The target is a DUF2969 domain-containing protein from Apilactobacillus.

Target sequence: MSKGKKNIEVTLDTQNVNGEEREVLFVGKQEVGFIRQMDEEKFEAVFDEDNVFKAKSLDEGIELLISQYNLHKG

Starting antibody Fv, numbered sequentially along each chain: VH: EVQLVESGGGLVQPGGSLRLSCAASGFTFNVYYMNWVRQAPGKGLEWVGEIGNILNGGTTHYAESVKGRFTISRDDSKNSLYLQMNSLKTEDTAVYYCARDIMKVPTPNGPRVFDGPWGQGTTVTVSS VL: DIVMTQTPLSLSVTPGQPASISCKSSQSLVDSDGITALNWVLQKPGQSPQRLIYEASYRESGVPDRFSGSGSGTDFTLKISRVEAEDVGVYYCMQDLSPYTFGQGTKLEIK

A model of the two together, with the target as the first chain:
Amino acid sequence: MSKGKKNIEVTLDTQNVNGEEREVLFVGKQEVGFIRQMDEEKFEAVFDEDNVFKAKSLDEGIELLISQYNLHKG
Amino acid sequence: EVQLVESGGGLVQPGGSLRLSCAASGFTFNVYYMNWVRQAPGKGLEWVGEIGNILNGGTTHYAESVKGRFTISRDDSKNSLYLQMNSLKTEDTAVYYCARDIMKVPTPNGPRVFDGPWGQGTTVTVSS
Amino acid sequence: DIVMTQTPLSLSVTPGQPASISCKSSQSLVDSDGITALNWVLQKPGQSPQRLIYEASYRESGVPDRFSGSGSGTDFTLKISRVEAEDVGVYYCMQDLSPYTFGQGTKLEIK
């Protein structure tokens, strides 16, 4: 039994898009969405055009994207 | 802040049933695997079981000592974890804790770790 | 089930002195991804348990660096470089390959 079943096969990578740093969430090779920082305690978690969520931290943004991915697979 | 609050403990006779609840707040509950752990008076910690998240399909695993008598469930819409205990025995007397499992997200700069806190516990006493 | 054996079961330490706790598992704790599934958990008097160390050697957030974990395979050690009064409690090793199992615990007291 691998511990991998308890952790979603999720990775986070920092990318620069047009001068803006983003934290991009992947499940395997699939890009799920990204998080960008708007201000010190203001983040946006962007799943798609219709699903953009406000967050107070990078960690909250990561959780929100994972939650959205889980909901669309379940 | 992350909080886990257990409830539903009490005094019950052998052969009886009891349902424990764990209310979660301050984090996205449906992302995490969850655990129940117990501690008999004056004794060490004993794992009771786990339940996976939505992507896992909510798969449960149990310690041999409770298989067939205890059932773990979760309701993600209520941010709640449950432990249904049936056919209780005196050796089930313990403080019962819920615990969030640790989550690790790899990044090129090292893993980002989401800690696995424990609740405050709820006491179950199985006695005649 | 994987058996976790701790030594010593009780330890009395003068403040400022080091402490060392051993944990042995009945089989390797290295999973298929090469990750060592060994944790150290502290339960302070009157409190719920808290994880100190995961994956044999990594500290959780807020855990002082006087705590260190080491070991591989089946033999693991938790060290406290200088014991402080707040370190009193019972220390458990725990493996988290399913099903999870705990060691018997090591009670740490101040002399």

All structures and effects on binding described here are a prediction model's estimates, presumably reasonable but not measured.

The first trial makes the heavy-chain changes T28R and Y32H in CDR-H1 and L55H in CDR-H2, and predicted binding is much weaker. In the starting design, T28 and Y32 both hydrogen-bond to and lie against E63 on a target helix, while L55 touches target I8 and N70. The variant cannot be placed reliably on the target, so its contacts are unknown. Disturbing two partners of E63 at once may be costly, but no single change can be blamed. The starting design remains the template, the best design so far, on which the next trial builds.

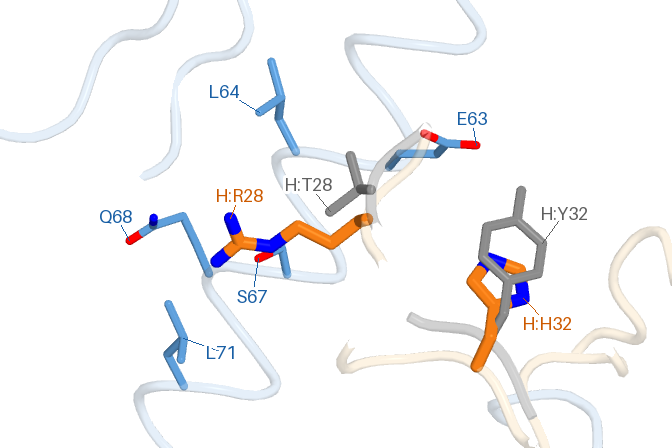
Heavy-chain T28R and Y32H are laid onto the earlier pose near target E63, L64 and S67, with old side chains gray, new ones orange and target residues blue. Only one of the repeated predictions is pictured each time, with dashes for its possible hydrogen bonds; some don't hold up in repeat predictions, and the text doesn't count them.

The second trial pairs heavy-chain T28I with I54G and is predicted to boost binding. I28 gives up the side-chain hydrogen bond to target E63, but keeps the backbone one and rests against both E63 and L64. In CDR-H2, G54 loses the contact that isoleucine made with target N70. A nonpolar side chain may suit the surface beside L64, although the two changes are not tested separately. Both enter the template.

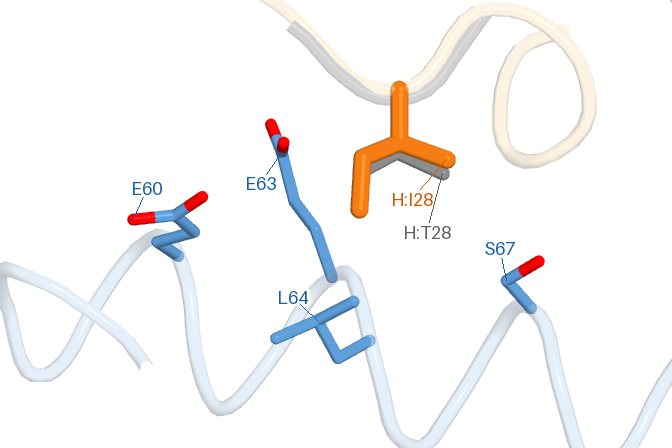
Heavy-chain T28I is shown with target E60, E63, L64 and S67.

With heavy-chain V31Y, Y33R and P106Y, the third trial gives weaker predicted binding. In CDR-H1, Y31 retains valine's contacts with target E63 and I66 but not S67, and R33 loses the tyrosine's contact with target K5. In CDR-H3, Y106 shifts from target T11 to E9 and adds a backbone hydrogen bond to V10. Losses along the helix, including that between heavy-chain M103 and target I66, may outweigh this gain. The template is unchanged.

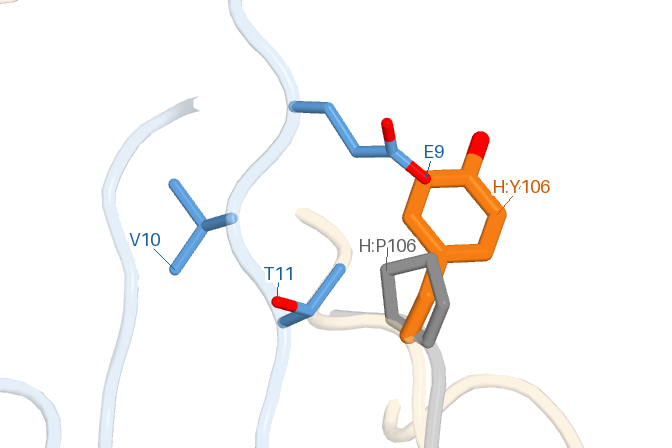
Heavy-chain P106Y appears beside target E9, V10 and T11.

The fourth trial combines heavy-chain K104M and F114K with light-chain D96E, and is predicted to diminish binding sharply. F114 in CDR-H3 lies across target D59, I62 and E63, whereas lysine offers only a salt bridge to E63. In CDR-L3, E96 loses the aspartate's salt bridge to target K3, while heavy-chain M104 picks up contact with target K6. The new ion pair plausibly replaces the aromatic ring poorly, though the other changes may share the cost. None is kept.

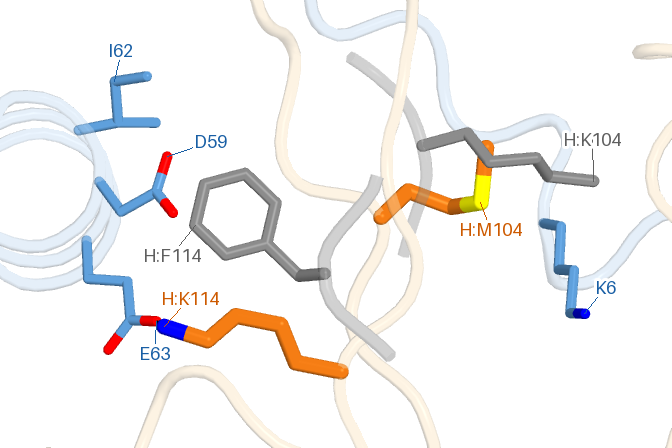
Heavy-chain F114K and K104M are shown with target K6, D59, I62 and E63.

In the fifth trial, heavy-chain R112D alone makes predicted binding far weaker. This CDR-H3 arginine rests on target L58 and forms a salt bridge with D59; with aspartate, no dependable bound arrangement emerges. Repulsion between the new carboxylate and D59 is a likely cause, and the template retains arginine.

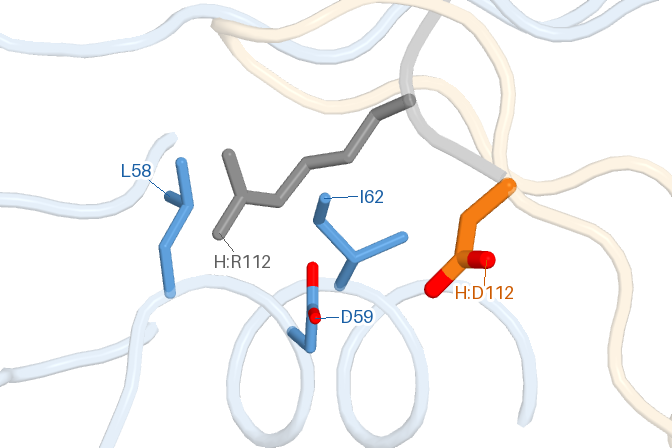
Heavy-chain R112D is drawn near target L58, D59 and I62.

The sixth trial alters consecutive CDR-H3 residues through heavy-chain P106K, T107I and P108R, and predicted binding weakens. K106 adds a backbone hydrogen bond to target V10 but loses the contact with T11, I107 touches target L12 as threonine did, and R108 only grazes target D13, where proline sat. Removing two prolines could loosen the loop, but this trial cannot apportion the loss among the changes. The set is discarded.

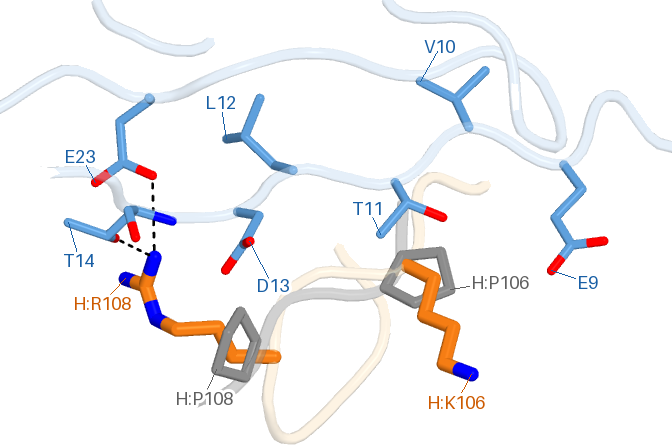
Heavy-chain P106K and P108R are shown along target E9 to T14.

Heavy-chain P108H and F114N, the seventh trial, are predicted to diminish binding greatly. They replace the proline that meets target D13 and the ring that covers target D59, I62 and E63, and the variant's placement is too uncertain to assign new contacts. A small, polar asparagine would probably cover that helix surface poorly, although the histidine may also contribute. The template stands.

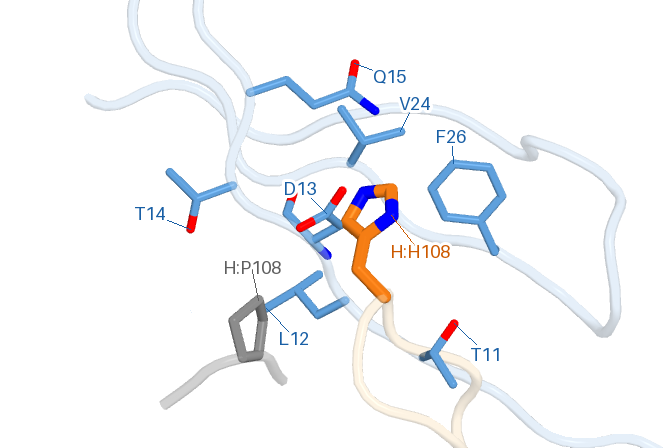
Heavy-chain P108H is laid onto the earlier pose near target L12, D13 and T14.

The eighth trial tests heavy-chain R112I, which leaves predicted binding about the same. Isoleucine forfeits the salt bridge to target D59, but keeps the contact with L58 and adds I62. Hydrophobic contact appears to compensate for the ion pair, suggesting that the earlier aspartate did more harm than merely removing a positive charge. With no clear gain, the change is not adopted here.

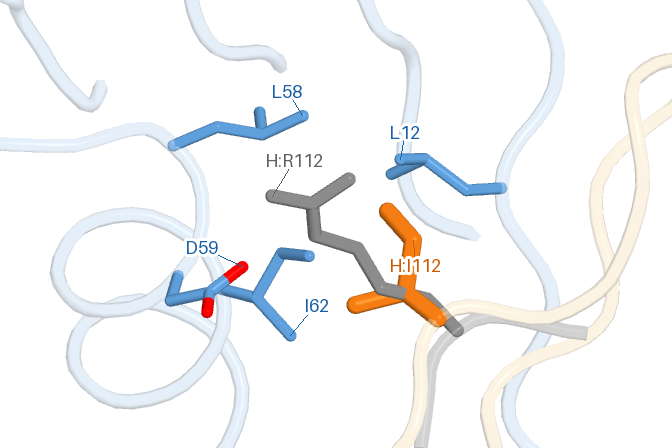
Heavy-chain R112I appears among target L12, L58, D59 and I62.

In the ninth trial, heavy-chain P106K on its own is predicted to boost binding. Proline touches target T11 and makes a backbone hydrogen bond with L12. Lysine preserves both, and adds a backbone hydrogen bond with target V10 and a salt bridge to E9. Unlike proline, it has a backbone NH to offer the target strand. Yet the V10 bond also appears in the third and sixth trials, so it does not guarantee a gain, and the pairing with E9, absent from both, may matter as well. K106 joins the template.

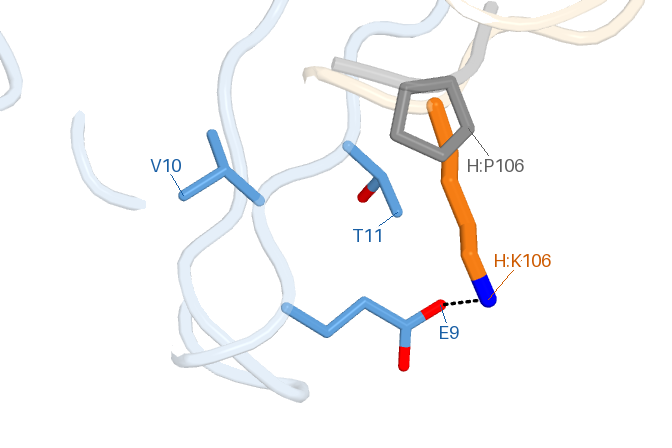
Heavy-chain P106K is shown beside target E9, V10 and T11.

The tenth trial introduces heavy-chain I28H and F114M, with little effect on predicted binding. H28 maintains the backbone hydrogen bond to target E63 and also lies against L64 and S67. M114 still covers target D59 and I62, but no longer E63. Both positions seem to tolerate a substitute that preserves their main contacts, unless opposing effects cancel. Neither change is carried forward.

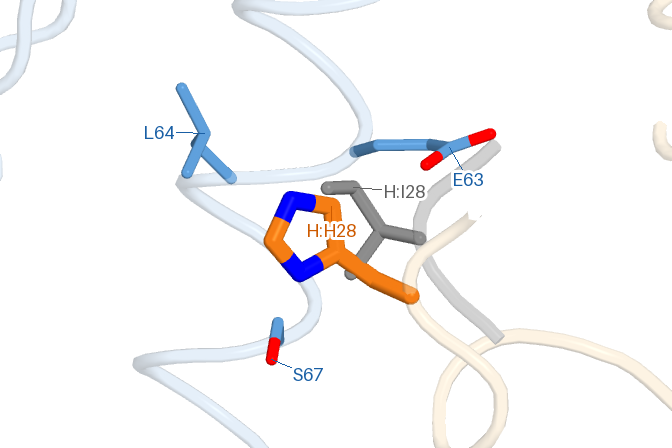
Heavy-chain I28H is drawn with target E63, L64 and S67.

After heavy-chain N30K in the eleventh trial, predicted binding is weaker. The CDR-H1 asparagine hydrogen-bonds to target S67, while lysine merely leans against it. As no other contact shifts, the short amide's fit to the serine hydroxyl probably explains the difference. N30 stays.

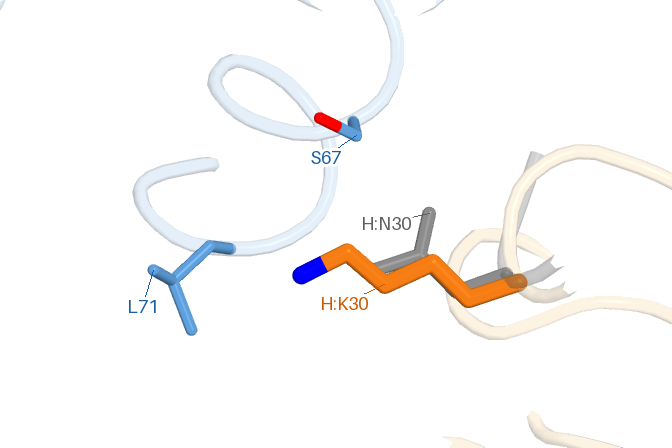
Heavy-chain N30K appears near target S67 and L71.

The twelfth trial, heavy-chain K106M with F114S, is predicted to diminish binding. Methionine keeps the backbone hydrogen bonds to target V10 and L12, but loses the E9 salt bridge and the T11 contact. Serine makes no lasting contact where phenylalanine spanned target D59, I62 and E63. Either loss could account for the result, and the template keeps K106 and F114.

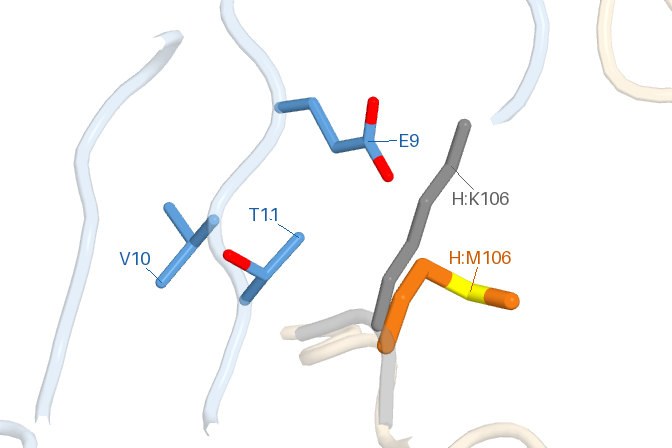
Heavy-chain K106M is shown with target E9, V10 and T11.

The thirteenth trial brings together heavy-chain G57D and R112I and light-chain A37R, and predicted binding is stronger. In CDR-L1, R37 reaches the target where alanine did not, hydrogen-bonding to N7, and light-chain D31 gains a hydrogen bond to the same residue. I112 gives up the salt bridge to target D59 and only brushes the surrounding surface, while heavy-chain R100 gains a salt bridge to target E63. Position 57 in CDR-H2 has no stable target contact before or after. Because R112I alone was neutral on an earlier template, the bonds to N7 are an attractive explanation, though A37R is not isolated. All three changes pass into the template.

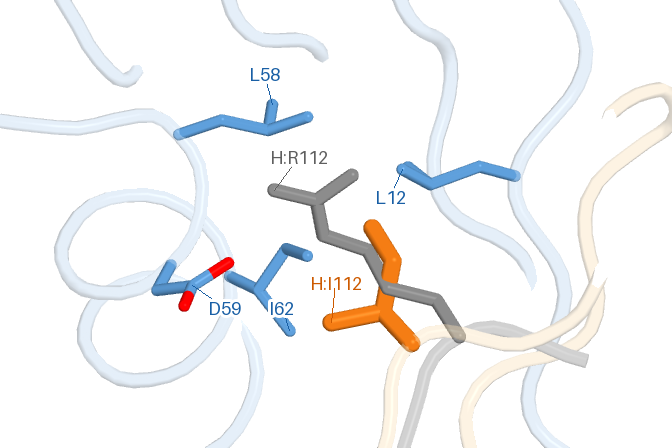
Heavy-chain R112I is drawn with target L12, L58, D59 and I62.

Heavy-chain T107I, tested alone in the fourteenth trial, is predicted to diminish binding. Both side chains rest on target L12, so the local contacts do not explain the outcome. Elsewhere, heavy-chain R100 loses its salt bridge to target E63, which may reflect a subtle shift of CDR-H3. Threonine is retained.

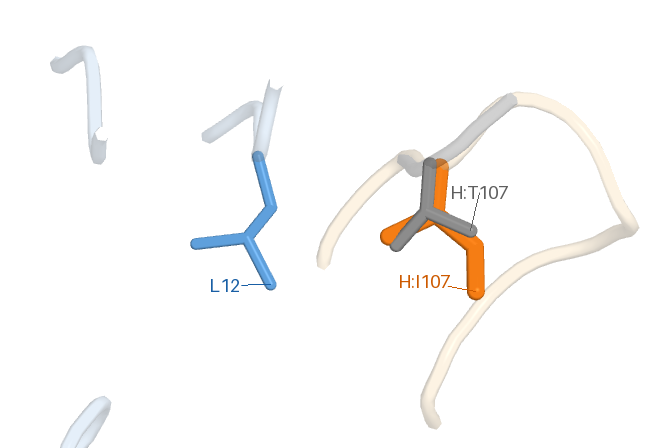
Heavy-chain T107I appears beside target L12.

The fifteenth trial couples heavy-chain Y32F with T107I, and predicted binding is weaker. F32 still lies against target E63 but lacks the hydroxyl that hydrogen-bonded to it. I107 stays on target L12, and the salt bridge from heavy-chain R100 to E63 again disappears. Since T107I is unfavorable by itself, any separate cost of Y32F is unresolved. Neither change is kept.

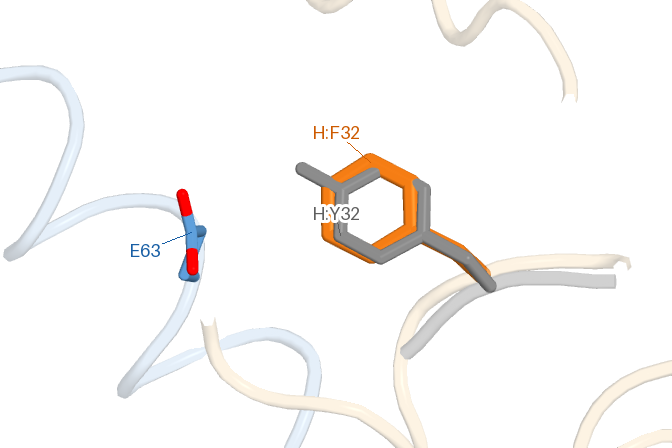
Heavy-chain Y32F is shown with target E63.

The best design is therefore that of the thirteenth trial, carrying heavy-chain T28I, I54G, G57D, P106K and R112I and light-chain A37R. Its predicted binding is much stronger than that of the starting design, and its interface is modelled with confidence.

Final design: VH: EVQLVESGGGLVQPGGSLRLSCAASGFIFNVYYMNWVRQAPGKGLEWVGEIGNGLNDGTTHYAESVKGRFTISRDDSKNSLYLQMNSLKTEDTAVYYCARDIMKVKTPNGPIVFDGPWGQGTTVTVSS VL: DIVMTQTPLSLSVTPGQPASISCKSSQSLVDSDGITRLNWVLQKPGQSPQRLIYEASYRESGVPDRFSGSGSGTDFTLKISRVEAEDVGVYYCMQDLSPYTFGQGTKLEIK

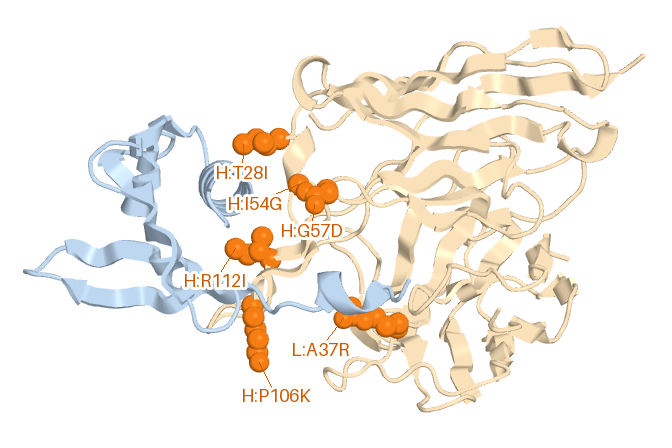
The whole final complex is shown with the target pale blue, the binder pale orange and the side chains that differ from the start as orange spheres.

The predictions favor a binder that engages three parts of this target. On the helix from L58 to N70, target E63 is central, receiving hydrogen bonds from heavy-chain Y32 and the backbone of I28, and a salt bridge from heavy-chain R100. Nearby, the favored heavy-chain residues are a short hydrogen-bonding side chain at 30 for target S67 and, judging from combined changes, a large hydrophobic one at 114 over target I62. Along target E9 to L12, the predictions favor lysine at heavy-chain 106, which pairs with the strand backbone and complements E9, followed by threonine at 107. Near the target's N-terminus, the best model meets K6 with acidic heavy-chain E50 and D101, and N7 with hydrogen bonds from light-chain D31 and R37.

Heavy-chain position 112 accepts arginine or isoleucine, but the predictions argue strongly against aspartate there, next to target D59. They also disfavor lysine at heavy-chain 30 and isoleucine at 107 and, less certainly because these changes never appear alone, small polar or charged side chains at 114.